The target is an OmpA family protein from Sphingomonas.

Target sequence: MLLAMLMLQLAAPEGVTMVFFDWGKTEISRDSEATLEKVVQDYRANRAPLLLTGHSDRSGPSGANLQSSRQRAQIVADYLASKGVPRSAMTIEGRGEEAPIIATEDGVREVQNRRVEIRRR

Starting minibinder sequence: SNQDEENRKFLREFKNKIKENPKEFKEFVKEMKKRGAKNLDKLILIAEKILEAEEDDLDEKSLGISDKDFVDLFMFVQDFPDFLDELRRRLLQ

Here is the predicted structure of the unmutated complex.
């Protein structure tokens, strides 16, 4: 699981950082904390505004997947704010289950689709 | 509405999953405590309400939970099937 997530980050489009979540937590994984520290350092260097896009898998109600994807993005924003990134520099959105990295049928769980993507604007 | 039907289906499936795997659910709760999951006591109480509720009462109003509580519950319980899959993989090894 950890290796697969590292490979996804290495394959990410240029300028996109991926943040994944541990089981049963709405908290950022320990591996993602190191990734987010790099985002903070880059922000300190360039002050570019950030877009945070939350995603989910297709394993639950579409409305709950939409709301939880936005909440995941909010959790990442709260972490970045605690490290000094102004909330005014961050835009948050949730895409629910609409943009999977791994295409699945309805009702299928996929931990790799439960993520937040961070882009400089 | 359709959203209410989707939510009821989810709660029914969660209720059934716990009923089918009660020991595993206790292990899941212990694991979540070890990982420092927030609001866990509240989420366990809601899960207990779901287990006791009749089908017609599987909704936010009848369970006495807010929209925020429902999303927190959803995020908590969506990991239980993942835990079951992981546990089964370990046993087959």
């Amino acid at each position: 699981m950890l290796l697969a997530m590292l490979m996804l980050q290495l394959a990410a489009p240029e300028g996109v950082t991926m943040v994944f979540f541990d089981w049963g937590k709405t908290e950022i994984s320990r591996d993602s904390e190191a990734t987010l520290e790099k985002v903070v350092q880059d922000y300190r260097a360039n002050r570019a505004p950030l877009l945070l896009t939350g995603h989910s898998d297709r394993s639950g109600p579409s409305g709950a997947n939409l709301q939880s994807s936005r909440q995941r993005a909010q959790i990442v924003a709260d972490y970045l704010a605690s490290k000094g990134v102004p909330r005014s520099a961050m835009t948050i959105e949730g895409r629910g289950e609409e943009a999977p990295i791994i295409a699945t049928e309805d009702g299928v769980r996929e931990v790799q689709n439960r993520r937040v993507e961070i882009r400089r604007r | 509405s359709n959203q209410d039907e989707e939510n009821r289906k989810f709660l029914r499936e969660f209720k059934n999953k716990i009923k089918e795997n009660p020991k595993e659910f206790k292990e899941f709760v212990k694991e979540m405590k070890k990982r420092g999951a927030k609001n866990l006591d509240k989420l366990i109480l809601i899960a207990e309400k779901i287990l006791e509720a009749e089908e017609d009462d599987l909704d936010e109003k009848s369970l006495g939970i807010s929209d925020k509580d429902f999303v927190d519950l959803f995020m908590f319980v969506q990991d239980f099937p993942d835990f079951l899959d992981e546990l089964r993989r370990r046993l087959l090894q």

All structures here are models, and every effect on binding is a computed estimate that no experiment has checked.

## Variant 1: F10H and Q78L

What happens when the starting design, the first reference, takes F10H in helix 1 and Q78L in helix 4?

Prediction: The pair is expected to hurt. In the reference, binder Phe10 rests against target Pro61, and binder Gln78 hydrogen-bonds to target Arg72. Histidine is more polar than phenylalanine, and leucine cannot form that bond. Either could matter, but the variant has no reliable docked model.

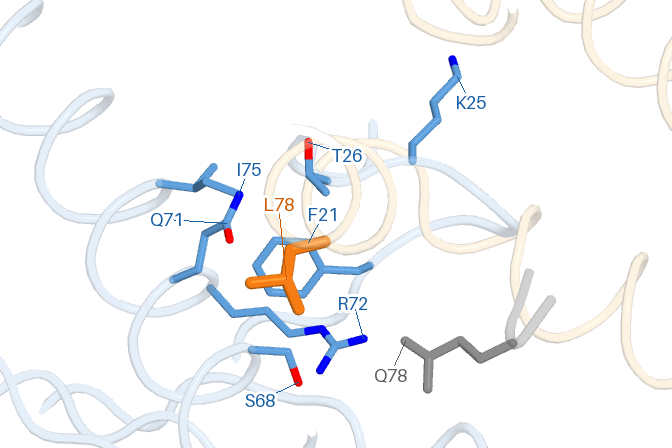
Q78L overlaid on the earlier design's pose near target Ser68, Gln71 and Arg72, with the old side chain gray, the new one orange and target residues blue. In every panel, a dashed line is a polar contact in that particular model; only those that persist from model to model count as bonds in the text.

## Variant 2: A37Y

How does the binder respond to A37Y, in one of its loops?

Prediction: This variant is inferior by the score. Binder Ala37 only grazes target Gly24, and with tyrosine the complex cannot be modeled with confidence. A large ring may be hard to accommodate in this loop.

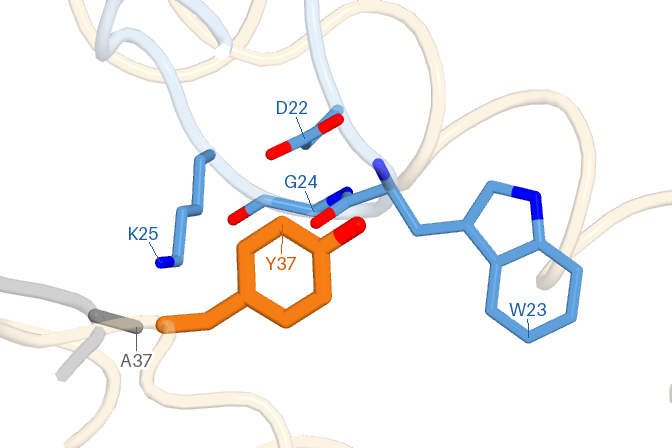
A37Y overlaid on the earlier design's pose, beside target Trp23, Gly24 and Lys25.

## Variant 3: G36I

What does G36I do one position earlier in the same loop?

Prediction: It is expected to hurt. Binder Gly36 makes only a glancing contact with target Glu27, and the variant's placement is uncertain. Glycine allows backbone angles that branched isoleucine resists, so the cost may lie in the loop's shape.

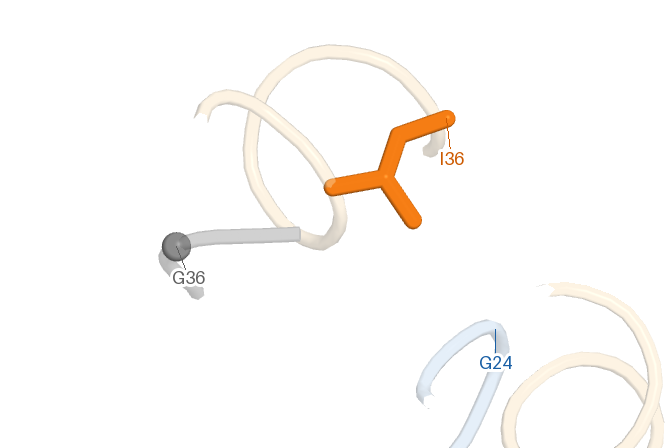
G36I overlaid on the earlier design's pose, near target Gly24.

## Variant 4: M75R and D85K

What follows from putting positive charges on helix 4 with M75R and D85K?

Prediction: The result is inferior to the reference by the score, and no dependable pose emerges. Binder Met75 lies against Ser68, Gln71 and Arg72 of a target helix, while binder Asp85 forms a salt bridge with target Arg109. Both new charges would face arginines, making repulsion plausible, though their effects cannot be separated.

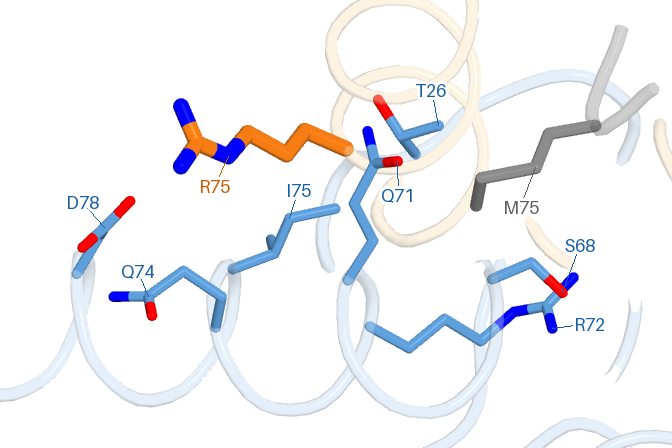
M75R overlaid on the earlier design's pose, facing target Ser68, Gln71 and Arg72.

## Variant 5: F70K and F83T

How does helix 4 fare when F70K and F83T replace aromatic rings with polar side chains?

Prediction: Together they are expected to hurt. Binder Phe70 brushes target Ala64, and binder Phe83 packs against target Trp23. The variant does not dock convincingly. Losing nonpolar surface could weaken the packing on the target or within the binder itself.

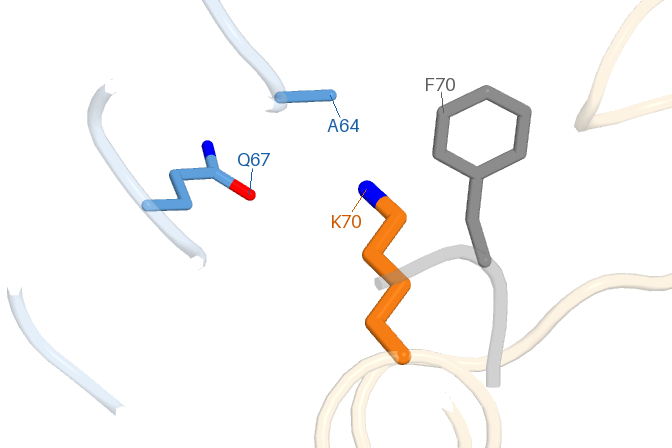
F70K overlaid on the earlier design's pose, near target Ala64 and Gln67.

## Variant 6: F10M

What is the effect of F10M, which keeps this helix 1 position hydrophobic?

Prediction: By the score, methionine is inferior. The reference sets binder Phe10 against target Pro61, whereas the variant has no trustworthy pose. Aromatic rings pack well on proline, and a flexible chain may be a poor substitute. Histidine also fared badly here, although alongside another mutation.

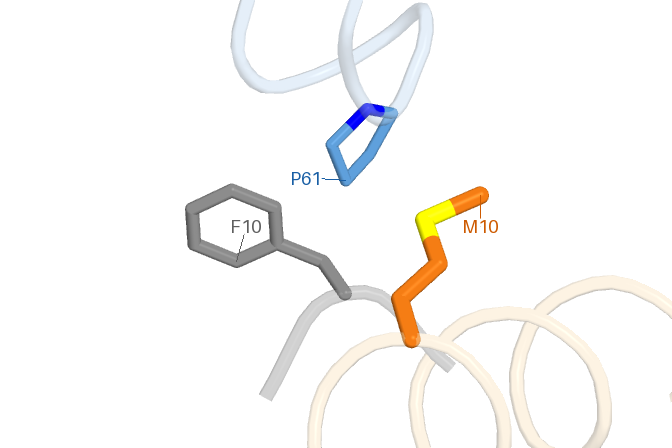
F10M overlaid on the earlier design's pose, next to target Pro61.

## Variant 7: E6I and E86Y

What comes of combining E6I in helix 1 with E86Y in helix 4?

Prediction: The combination is expected to hurt, and its binding mode is unresolved. Binder Glu6 touches target Pro61 and hydrogen-bonds to both the backbone and side chain of target Ser62, which an isoleucine side chain cannot do. Binder Glu86 has no lasting target contact. That makes E6I the likelier cause, without isolating it.

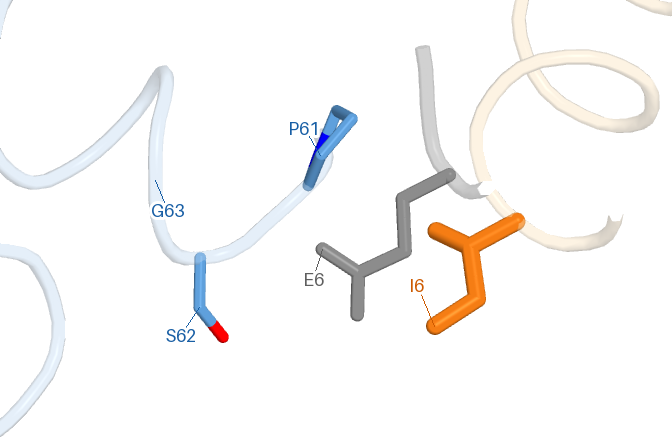
E6I beside target Pro61, Ser62 and Gly63.

## Variant 8: Q3E and P81G

How do Q3E in helix 1 and P81G in helix 4 affect the design?

Prediction: This variant is far superior by the score and becomes the reference. Binder Gln3 hydrogen-bonded to the backbone of target Gly63, but Glu3 holds no steady contact. Where binder Pro81 leaned on target Arg109, Gly81 hydrogen-bonds to it through its backbone.

Elsewhere, binder Arg35 gains a hydrogen bond to the backbone of target Trp23, binder Asp82 packs against that tryptophan, and binder Phe74 reaches target Ser59. Removing proline may let helix 4 settle more closely, but neither mutation is tested alone.

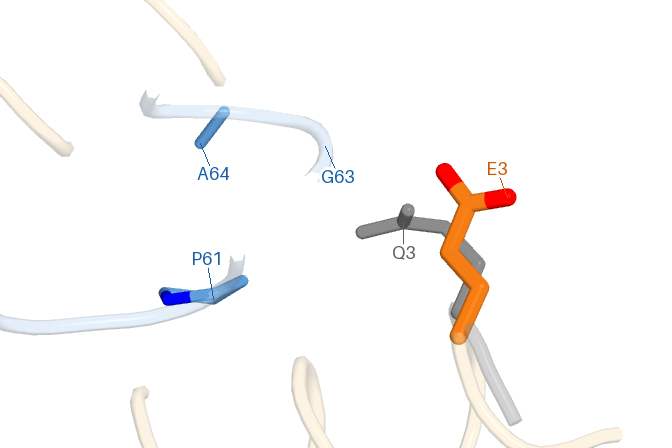
Q3E near target Pro61, Gly63 and Ala64.

## Variant 9: M32N and F70V

What happens when M32N in helix 2 and F70V in helix 4 shrink their side chains?

Prediction: They are expected to hurt badly. Binder Met32 packs against target Trp23 and Gly24, which Asn32 hardly reaches. Binder Phe70 now rests on target Ala64, and Val70 loses that contact. Binder Gln78 gains a hydrogen bond to target Ser59, apparently too little to offset the thinner packing.

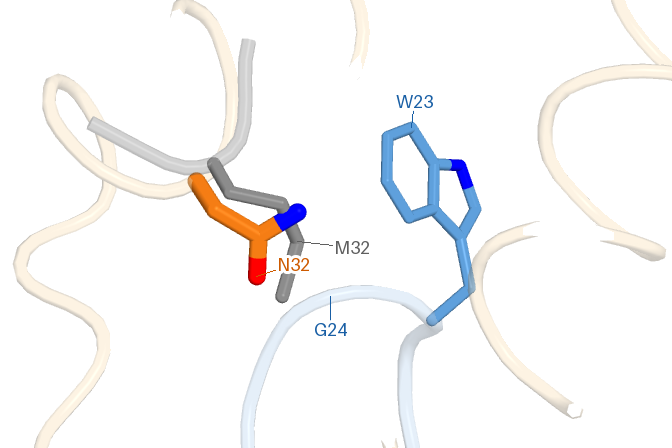
M32N beside target Trp23 and Gly24.

## Variant 10: E6Y and G81Y

What do tyrosines bring to helices 1 and 4 through E6Y and G81Y?

Prediction: The score rates this variant far inferior. Binder Tyr6 lies on target Gly60 and Pro61 but lacks the hydrogen bonds from Glu6 to target Ser62. Binder Tyr81 packs against target Arg109 without the backbone bond of Gly81.

Binder Phe10 and Phe74 both leave target Pro61, and Phe74 also leaves target Asn65, although binder Gln78 gains target Ser59 and Arg114. The added bulk may shift the binder out of its fit.

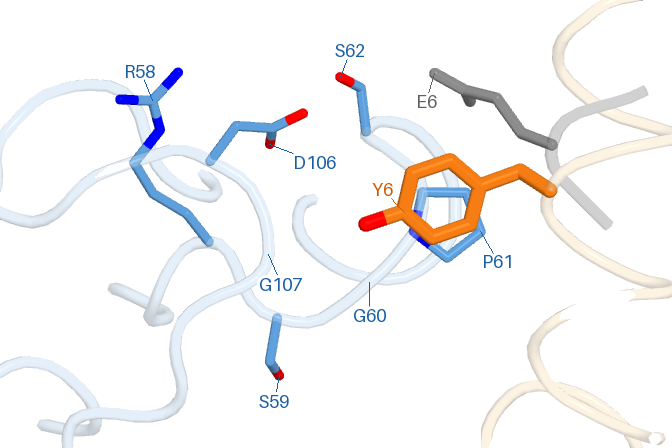
E6Y near target Gly60, Pro61 and Ser62.

## Variant 11: D82F

How does D82F, an exchange of acid for aromatic in helix 4, turn out?

Prediction: This single mutation is expected to hurt severely. Binder Asp82 touches target Trp23 and forms salt bridges with target Arg109 and Arg114. With phenylalanine, no credible pose remains. The carboxylate probably anchors the helix at this positively charged patch.

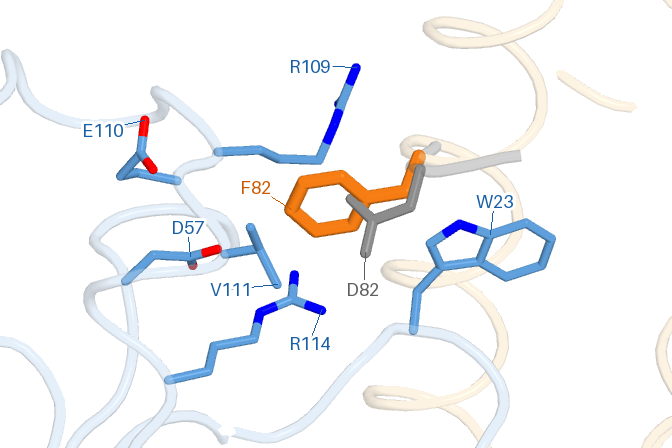
D82F among target Trp23, Arg109 and Arg114.

## Variant 12: K38R and D85F

What is the outcome of K38R in a loop together with D85F in helix 4?

Prediction: The pair is inferior by the score. Binder Lys38 skims target Thr26, while Arg38 makes no consistent contact. Binder Phe85 packs on target Arg109 in place of the Asp85 salt bridge. Binder Gln78 gains target Arg114, and binder Phe74 loses target Ser59. The missing charge pair is the likelier explanation, though K38R may contribute.

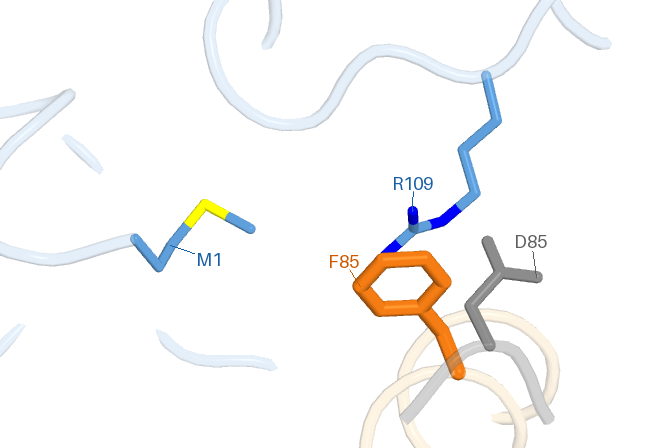
D85F near target Met1 and Arg109.

## Variant 13: F74L

What does F74L, a smaller hydrophobic residue in helix 4, change?

Prediction: Leucine is expected to help, and the variant becomes the reference. Binder Phe74 spanned target Ser59, Gly60, Pro61, Ala64, Asn65 and Ser68, whereas Leu74 touches only Ala64 and Asn65. However, binder Asn7 now meets target Pro61, and binder Gln78 hydrogen-bonds to target Ser59 and packs against target Arg114. The smaller side chain may let its neighbors approach, so a residue with fewer contacts can still suit the interface.

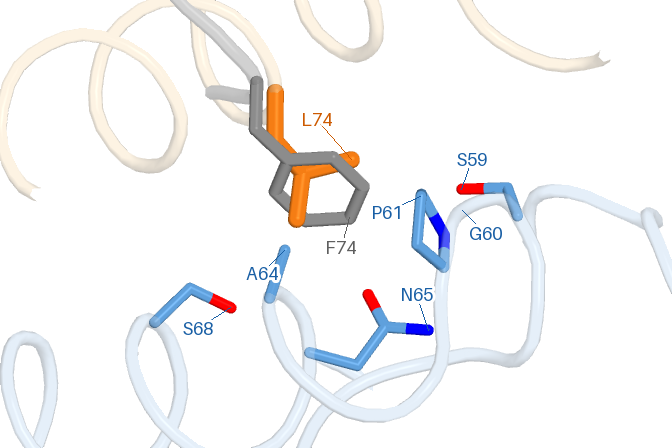
F74L beside target Pro61, Ala64 and Asn65.

## Variant 14: N7R and M32Q

How does the design respond to N7R in helix 1 with M32Q in helix 2?

Prediction: Superior by the score, this variant takes over as the reference. Binder Arg7 keeps the contact Asn7 had with target Pro61 and adds a hydrogen bond to target Gln67. Binder Gln32 only brushes target Trp23 and Gly24, where Met32 packed.

Binder Glu3 now touches target Gly63 and hydrogen-bonds to the backbone of Gly63 and Ala64. Binder Glu6 loses its bond to the side chain of target Ser62, and binder Leu74 leaves target Asn65. A firmer hold by helix 1 could explain the gain.

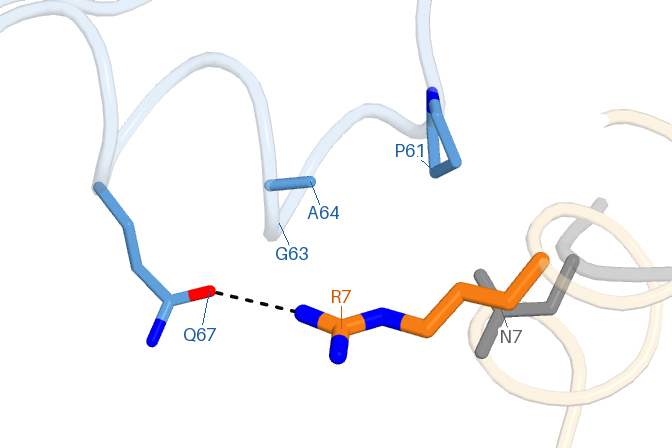
N7R near target Pro61 and Gln67.

## Variant 15: A37Y

What does the loop mutation A37Y do in the current reference?

Prediction: Tyrosine is again expected to hurt. Binder Ala37 lightly touches target Thr26, and Tyr37 finds no stable partner. Binder Arg7 loses its bond to target Gln67, and binder Glu31 comes away from target Trp23. These losses elsewhere suggest that the ring disturbs how the binder sits.

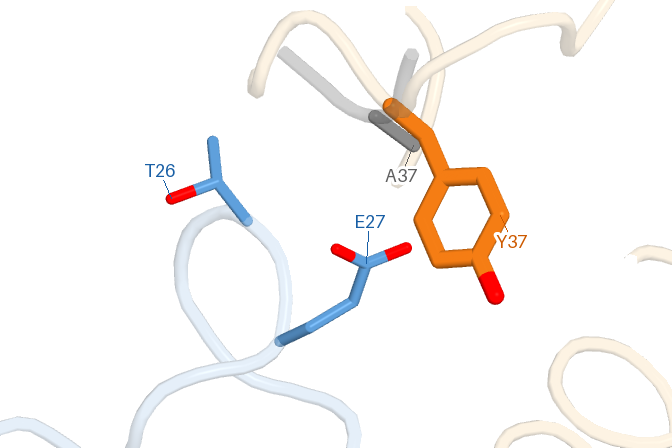
A37Y near target Thr26 and Glu27.

## Variant 16: Q32M

What happens when Q32M restores methionine to helix 2?

Prediction: The score is about level, and the reference keeps Gln32. That binder residue grazes target Trp23 and Gly24, while Met32 grazes only Trp23. Since undoing M32Q changes so little, N7R probably supplied the gain in variant 14.

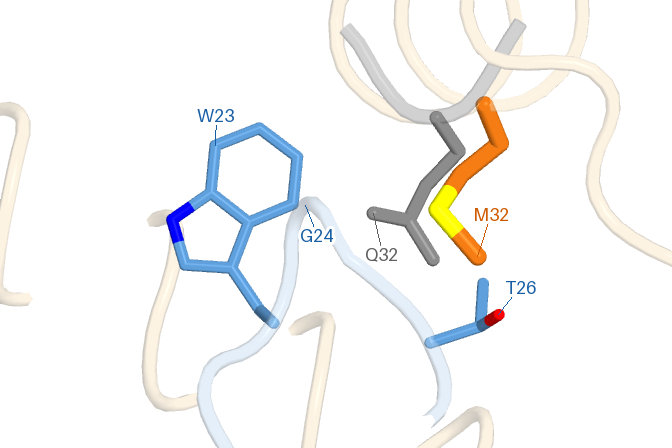
Q32M beside target Trp23 and Gly24.

## Variant 17: D72N

What is the effect of removing a charge from helix 4 with D72N?

Prediction: It is expected neither to help nor to hurt, so the reference stands. Neither aspartate nor asparagine at binder position 72 engages the target steadily, which may be why the charge matters so little.

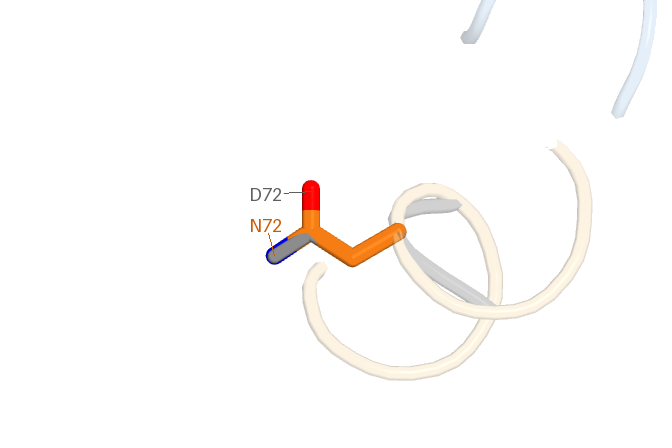
D72N, with no target residue close enough to be drawn.

## Variant 18: D4E

How does D4E, which lengthens an acidic side chain in helix 1, compare?

Prediction: The variant roughly ties with the reference by the score and is not carried forward. Binder Asp4 has no persistent target contact, and Glu4 gains none.

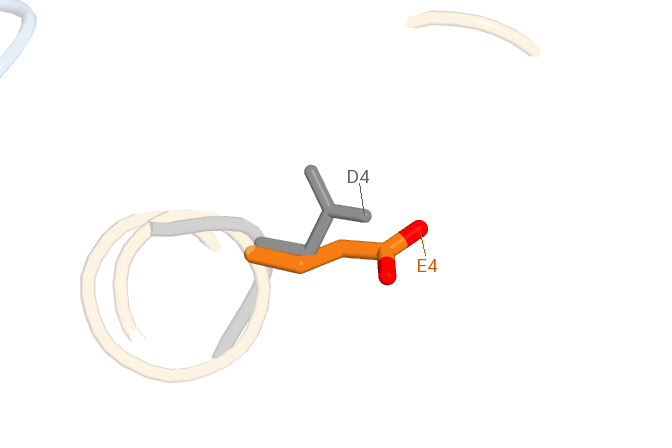
D4E, with no target residue near enough to show.

## What the predictions favor

The best design is variant 14, which carries Q3E, N7R, M32Q, F74L and P81G. It is far superior to the start by the score, and its interface is modeled with confidence.

Final sequence: SNEDEERRKFLREFKNKIKENPKEFKEFVKEQKKRGAKNLDKLILIAEKILEAEEDDLDEKSLGISDKDFVDLLMFVQDFGDFLDELRRRLLQ

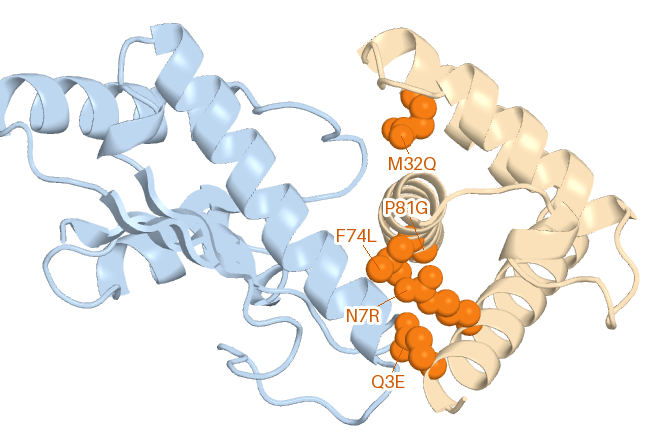
The final complex, with the target pale blue, the binder pale orange and side chains that differ from the start as orange spheres.

The predictions favor acidic residues facing the target's loop arginines. Binder Asp82 pairs with target Arg109 and Arg114 and has the strongest support from a single mutation, while binder Asp85 also pairs with Arg109. Binder Gly81 adds a backbone bond to that arginine, and binder Gln78 hydrogen-bonds to target Asp57, Ser59 and Arg72.

Around target Pro61 and the helix after it, the models favor fitted hydrophobic packing: phenylalanine at binder positions 10 and 70, leucine over phenylalanine at 74, and Val71 and Met75 alongside. Long polar side chains on helix 1 supply hydrogen bonds, from binder Glu3 and Glu6 to the target backbone and from binder Arg7 to target Gln67. Target Trp23 is enclosed by binder Phe28, Glu31, Arg35, Asp79, Asp82 and Phe83.

Binder positions 4, 32 and 72 tolerate the modest swaps tested alone. The predictions disfavor bulk at binder positions 36 and 37, methionine at 10 and, above all, phenylalanine at 82. On weaker evidence from paired mutations, they also argue against positive charges facing the target's arginines, smaller or polar replacements for binder Phe70 and Phe83, and trading the hydrogen bonds at binder positions 6, 78 and 81 for bulk or hydrophobic surface.